# An antibody Fv against a plasmid maintenance system killer protein

A glutamate on a target helix, ringed by hydrogen bonds from the antibody's CDR-H2, is the most distinctive residue of this site. The target is a plasmid maintenance system killer protein from the Terrabacteria group, possibly just one domain of it. Every structure here is computed, and every binding outcome is inferred from those models rather than measured.

Target sequence: MAFERQAYKRLDILEAAPNKEALMQLPSNRFEALSGDRKGQYSIRINNKWRICFNWPDDSPTPFNIEIVDYH

Starting Fv: VH: EVQLLESGGGLVQPGGSLRLSCAASGFTLGLYAMNWVRQAPGKGLEWVSSISYTGAIIYYADSVKGRFTISRDNSKNTLYLQMNSLRAEDTAVYYCAGGPSSSYFPVWGQGTTVTVSS VL: DIQMTQSPSSLSASVGDRVTITCRSSQRIGKYLNWYQQKPGKAPKLLIFVASKLQSGVPSRFRGSGSETDFTLTISGLQPEDSATYYCQQSYRGILTFGGGTKVEIK

Computed backbone of the complex, before any changes:
Amino acid sequence: MAFERQAYKRLDILEAAPNKEALMQLPSNRFEALSGDRKGQYSIRINNKWRICFNWPDDSPTPFNIEIVDYH
Amino acid sequence: EVQLLESGGGLVQPGGSLRLSCAASGFTLGLYAMNWVRQAPGKGLEWVSSISYTGAIIYYADSVKGRFTISRDNSKNTLYLQMNSLRAEDTAVYYCAGGPSSSYFPVWGQGTTVTVSS
Amino acid sequence: DIQMTQSPSSLSASVGDRVTITCRSSQRIGKYLNWYQQKPGKAPKLLIFVASKLQSGVPSRFRGSGSETDFTLTISGLQPEDSATYYCQQSYRGILTFGGGTKVEIK
């Protein structure tokens, strides 16, 4: 219940954002550029355990490959 | 148990309209990115449309753009496809499909058949 | 739009054979490609996601590989229940596309 509400709120923030720079400007997102196997992706925080990962290159009007991941 | 069930298929004449529904049970639809995928008789899979978790991000295949409208009502755990100006080439089995990721579809419905014929 | 070209369109093989299906994209898509199996009269079933990750419950004889434009699905030790049509699907950007499919038949 609590996780689902937290996840949906963060998804709402992601989907409403006009670009990835807007995500960077909200400190609670804890926006990160990812490396390794996820190089080219970014993440924003749901809670201490979970993040939302996605792709958003400058020439894309929207994020894509959106996924909720366990992020210890 | 996680399930998707399509309904609303049937026989319709060219130029007609149909509304497909996809009822989700056993999970919260708002945490799934959702899609419609169709398959004409004896043919391959064709992606039709996608809708993001909240509904703010929507994409359509060029073949249906302007004629079909995808929507969702997360409070009713239901996905929809409004199909207008139907053509013979829209004849297919229509599946709803999706999952916790917007990239791949681990969950599929059983399909509903749409036949567009004079 | 990203077009996916699958080959062969059909093949026939014996139980125990190694079968390879290829999928080529019209542009570079990273590892954002998935594989599905479909048996007659049934909905597709996810096999492989993100080029090479095996979906839960899928036998380990299925293996995905490749990146960017060239991808393969390999079935090592073909079984009778693997008779099906296989589709690749790209998920790069907002428009999704499937390959044309590969029908696998048992001799």

Numbering is sequential along each chain. Binder residues carry VH or VL, and all others belong to the target. The glutamate is E15, and CDR-H1 meets the same helix at E4 and Y8. CDR-H3 follows N65 to E67, while VL covers N55, D59, F64 and N65. Each candidate is made from the current lead, initially the starting Fv, and compared with it.

## The loop around F64 and N65

With VL G94L, the Fv is predicted to bind about as tightly as the current lead. This CDR-L3 glycine has no stable target contact, whereas leucine rests against P61 and F64. However, VL Y92 leaves F64 and VL S91 loses its hydrogen bond to N65, so the new hydrophobic contact may merely replace old ones. The swap is not kept.

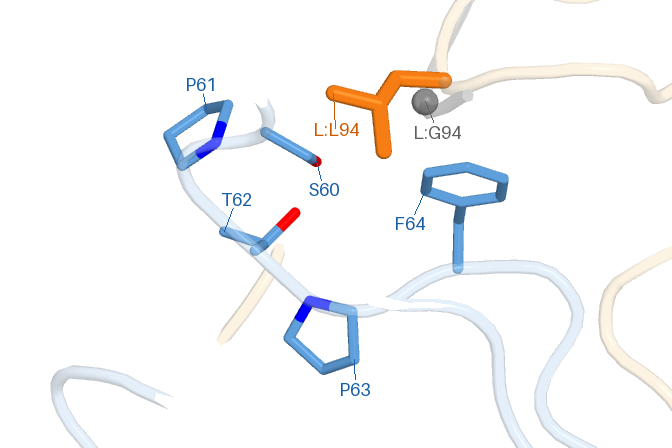
VL G94L beside target P61 and F64, with the old side chain gray, the new one orange and target residues blue. Here and below, any dashes link polar atoms that lie close in one sampled model; the text follows the consensus of the predictions, so the two can differ.

Relative to the current lead, VH G55N/S103T makes the predicted interaction weaker. In CDR-H2, the glycine only grazes E15 and asparagine finds no lasting partner. In CDR-H3, threonine still touches N65 but lacks serine's hydrogen bond to it, and VH S101 and S102 lose bonds to the I66 and N65 backbone. A disturbed polar network is a plausible cause, though either swap could be responsible.

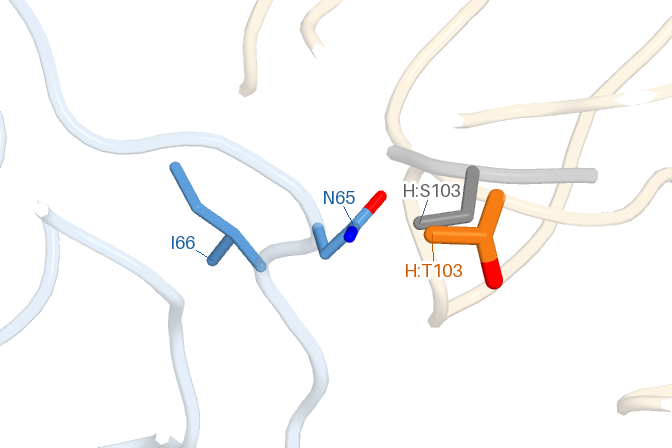
VH S103T beside target N65 and I66.

## CDR-H1, CDR-L1 and their partners

VH T28Y with VL Y32N greatly weakens the modelled association. The CDR-H1 threonine hydrogen-bonds to E4, while the incoming tyrosine only brushes E4 and Y8. In CDR-L1, Y32 of VL hydrogen-bonds to N55 and lies against N65, but asparagine touches P61 instead. The whole pose shifts, with VH S52 and Y53 bonding to D12 in place of E15. Both swaps are dropped.

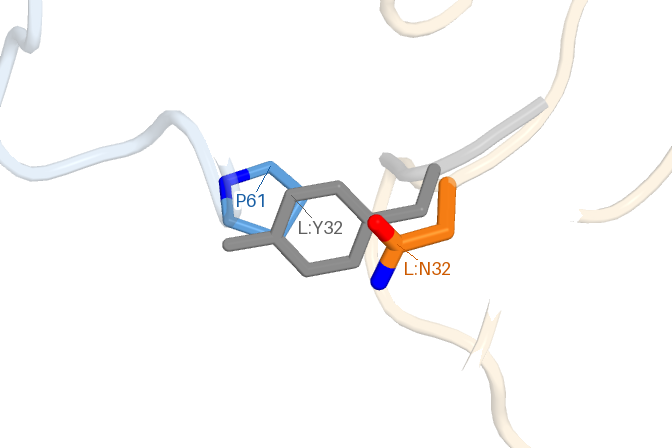
VL Y32N near target P61, with the old binder laid onto the new pose.

The candidate carrying VH G30M is expected to bind more strongly than the current lead. Glycine in this CDR-H1 position hardly reaches Y8 and L11, whereas methionine settles against Y8. Covering an aromatic ring with a flexible, nonpolar side chain probably outweighs the loss of the bond between VH T28 and E4. This candidate becomes the current lead.

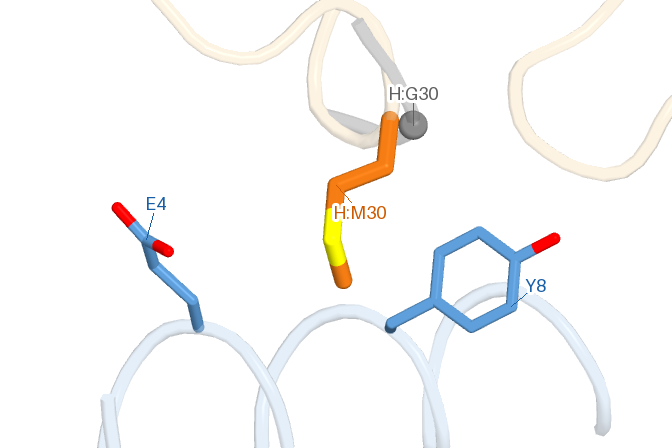
VH G30M beside target E4 and Y8.

Once VH L31D and VL Y32F are introduced, the Fv becomes a far weaker binder in the prediction. The leucine had lain against E4 and Y8, and the tyrosine had bonded to N55. The candidate cannot be placed reliably, so its contacts are unknown. Aspartate could repel E4, and phenylalanine lacks the hydroxyl for N55, but these explanations cannot be separated.

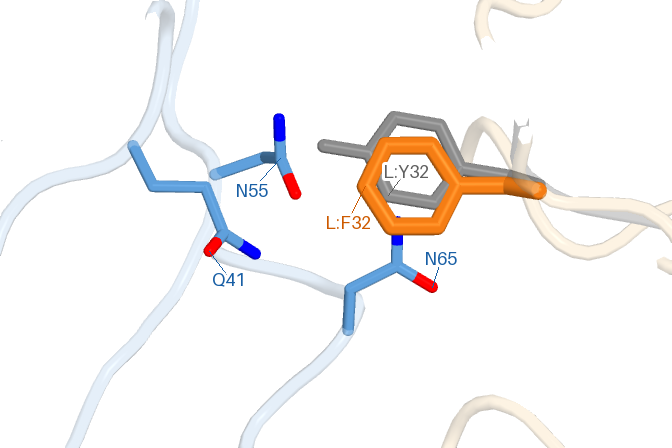
VL Y32F near target Q41, N55 and N65, with the variant laid onto the earlier design's pose.

## The helix face and the stretch from N65 to I68

With VH S101D, predicted binding stays about level with the current lead. The CDR-H3 serine bonds to the I66 backbone and touches E67. Aspartate gives up that bond and puts a negative charge beside E67, which also loses its bond from VH Y104. The contacts do not explain why this costs so little, and serine stays.

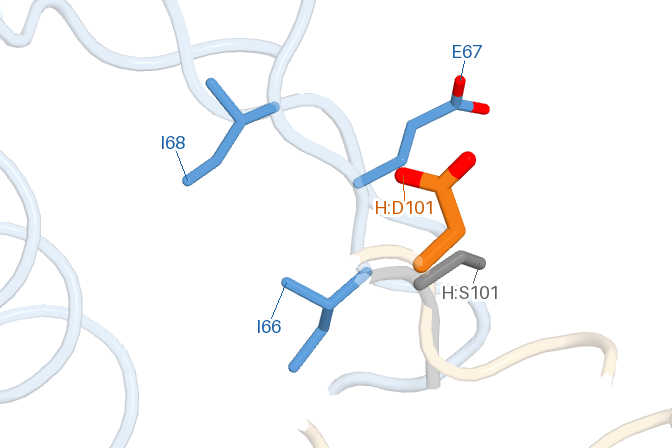
VH S101D beside target I66, E67 and I68.

VH T54I makes the computed interaction neither clearly stronger nor weaker. This CDR-H2 threonine sits against Y8, D12 and E15, bonding to E15 through both hydroxyl and backbone. Isoleucine keeps the backbone bond and adds contact with L11. Extra nonpolar contact may offset the missing hydroxyl, but the swap is not adopted.

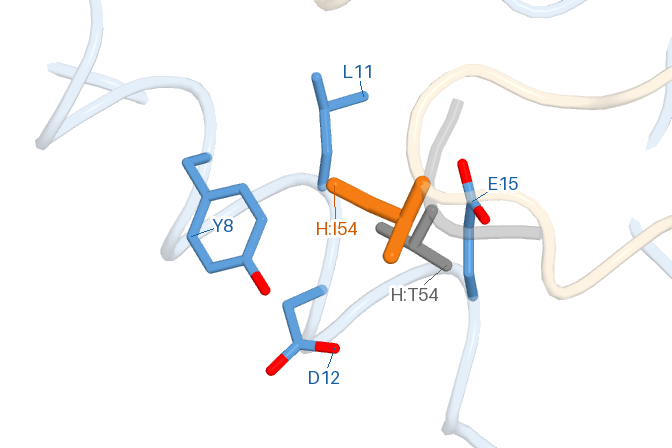
VH T54I among target Y8, L11, D12 and E15.

VH M30L leaves the predicted association essentially unaltered. Leucine covers Y8 as methionine does and also reaches E4, while the framework residue VH N74 loses its bond to Y8. The position seems to need hydrophobic bulk more than one particular shape. Methionine remains.

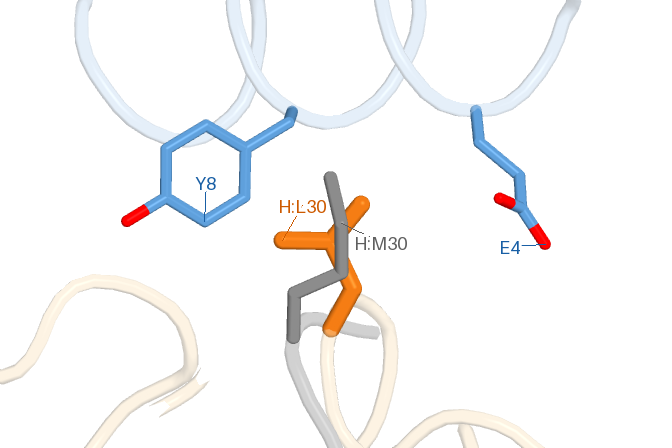
VH M30L beside target E4 and Y8.

The VH S102I candidate is predicted to bind much more weakly than the current lead. This CDR-H3 serine bonds through its side chain to the backbone of N65 and I66. Isoleucine touches both and preserves the main-chain pairing with I66, but has no hydroxyl to offer, and VL S91 also loses its bond to N65. A branched, nonpolar group probably crowds this spot and leaves polar backbone atoms without partners.

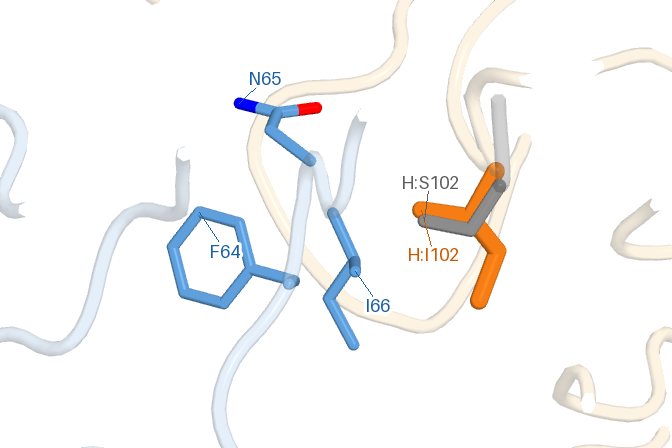
VH S102I against target F64, N65 and I66.

Once VH S103R/Y104F is introduced in CDR-H3, the modelled Fv is neither a tighter nor a weaker binder. Arginine trades serine's bond to N65 for one to N55 and a salt bridge with E67. Phenylalanine loses tyrosine's bond to E67, and VH S101 and S102 lose bonds to the I66 and N65 backbone. The gains and losses may cancel, and the pair is set aside.

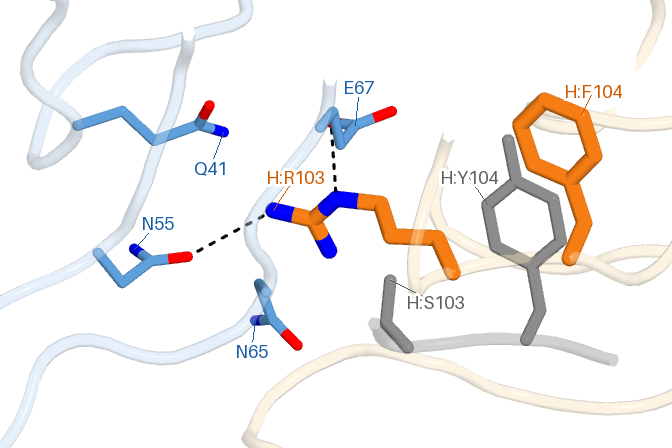
VH S103R/Y104F near target Q41, N55, N65 and E67.

With VH T54P and VL Y32P, the Fv is expected to bind far more loosely. Proline has neither a hydroxyl nor a backbone NH, so VH position 54 stops bonding to E15, and VH Y53 loses its backbone bond there too. The VL proline gives up the bond to N55 and scarcely reaches N65. Both contact regions suffer, so neither swap can take the blame alone.

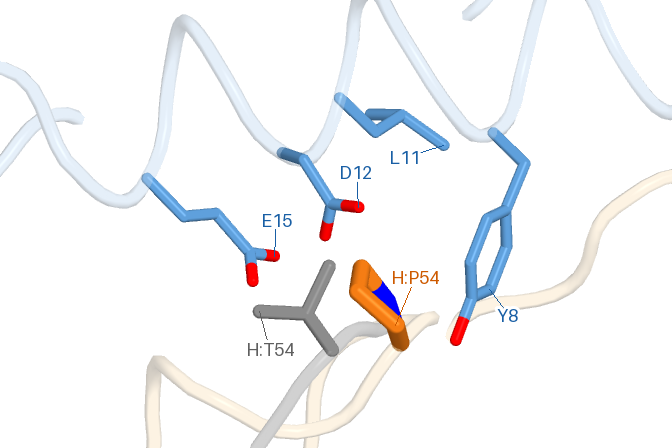
VH T54P among target Y8, L11, D12 and E15.

VH I57Y makes no clear difference to the predicted interaction. The CDR-H2 isoleucine lies against E15, T62 and P63. Tyrosine keeps those contacts and adds a hydrogen bond to the E15 backbone, while VH S52 loses some contact with E15. There seems to be room for a ring but no net benefit, and isoleucine stays.

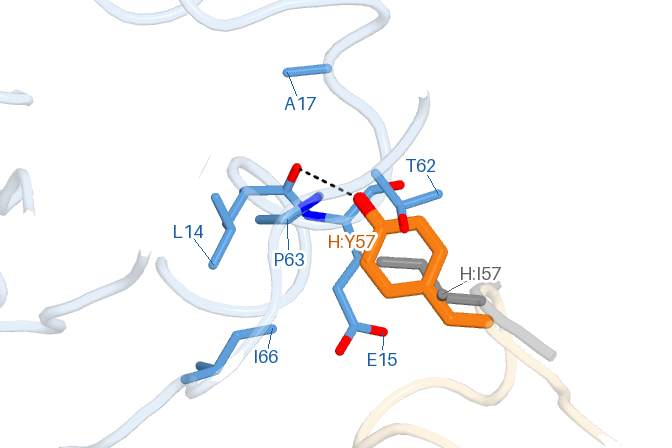
VH I57Y near target E15, T62 and P63.

VH P100F likewise leaves the computed association about where it is. The CDR-H3 proline only skims I66, whereas phenylalanine leans on I68 and pairs with it backbone to backbone. VL K31 gains a salt bridge with D37, but VH S101 loses its bond to I66. This looks like another even exchange, and it is not kept.

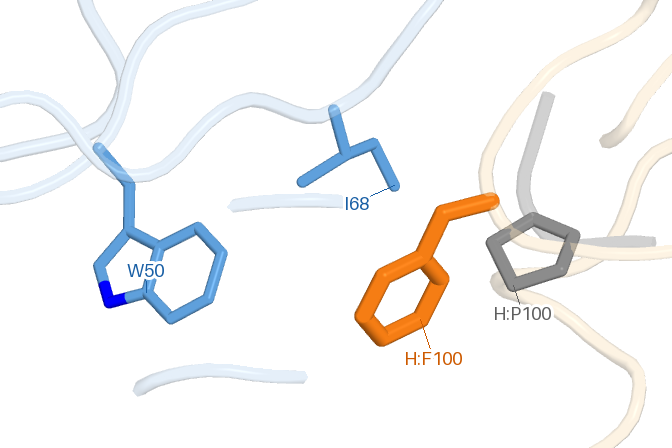
VH P100F near target W50 and I68.

The VH A56Q candidate is predicted to bind more strongly than the current lead. Alanine in this CDR-H2 position has little contact with E15. Glutamine bonds to D12, lies along E15 and A16, and bonds to E15 through its own backbone. Its long, neutral amide plausibly suits this acidic patch by donating hydrogen bonds without adding negative charge. The new lead carries VH G30M/A56Q.

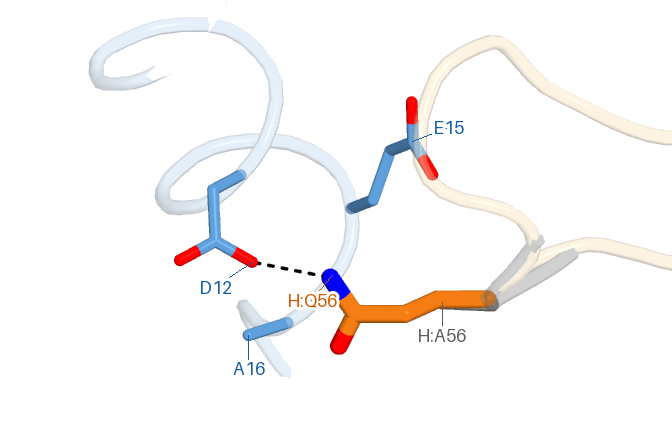
VH A56Q beside target D12, E15 and A16.

Introduced into this lead, VH S101D again yields neither a tighter nor a weaker binder in the model. Aspartate forfeits serine's bond to the I66 backbone and sits near the like-charged E67, while VL bonds to D37 and N65 disappear. The position appears tolerant in both backgrounds, for reasons the contacts leave unclear. Serine is retained.

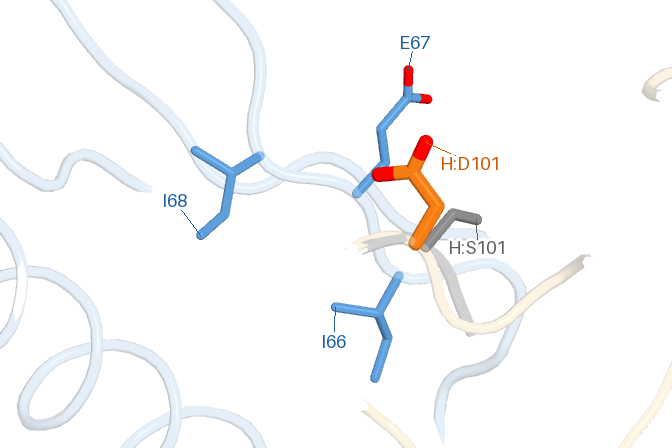
VH S101D in the updated lead, beside target I66, E67 and I68.

With VH Y53W and VL Y92W, the Fv is predicted to bind more tightly than the current lead. The CDR-H2 tryptophan keeps tyrosine's contacts with L11 and I66 and its backbone bond to E15, but loses the hydroxyl bond to the I66 backbone. The CDR-L3 tryptophan meets F64, as tyrosine did, and CDR-H1 gains contacts with F3 and E4. Larger rings may cover the hydrophobic patches better, though neither swap is tested alone. Both are carried forward.

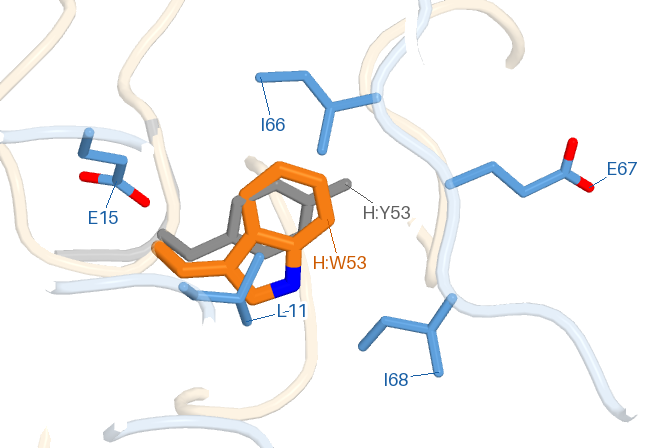
VH Y53W near target L11, E15 and I66.

## The whole interface

The best design combines VH G30M/Y53W/A56Q with VL Y92W. It has a confidently modelled interface and is predicted to bind far more strongly than the starting Fv.

Final Fv: VH: EVQLLESGGGLVQPGGSLRLSCAASGFTLMLYAMNWVRQAPGKGLEWVSSISWTGQIIYYADSVKGRFTISRDNSKNTLYLQMNSLRAEDTAVYYCAGGPSSSYFPVWGQGTTVTVSS VL: DIQMTQSPSSLSASVGDRVTITCRSSQRIGKYLNWYQQKPGKAPKLLIFVASKLQSGVPSRFRGSGSETDFTLTISGLQPEDSATYYCQQSWRGILTFGGGTKVEIK

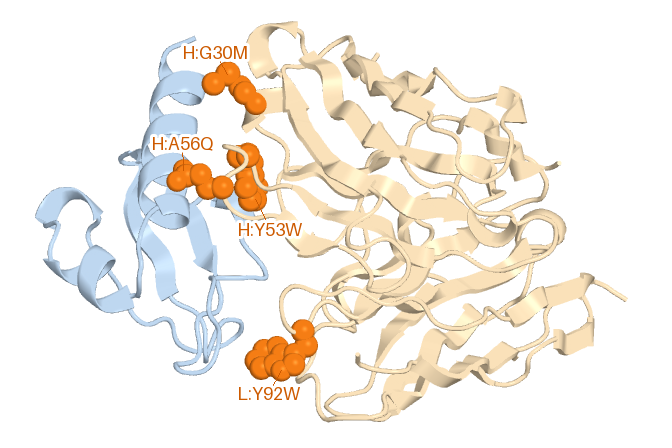
The final complex, with the target pale blue, the binder pale orange and side chains that differ from the start as orange spheres.

On the target helix, the predictions favor hydrogen-bond donors around D12 and E15, supplied by VH S52, the CDR-H2 backbone and glutamine at VH 56. They favor nonpolar cover nearby: methionine or leucine at VH 30 over Y8. Tryptophans at VH 53, against L11 and I66, and VL 92, against F64, are favored as a pair.

Along N65 and I66, they favor a small polar residue at VH 102, where isoleucine is costly. VH 57, 100 and 101 tolerate the swaps tried without rewarding them. Tyrosine at VL 32, spanning N55 and N65, is worth preserving, since every candidate replacing it fares far worse, although each also carries a second swap. With the same caveat, the predictions counsel against aspartate at VH 31 near E4, and against proline at VH 54, where the backbone bonds to E15.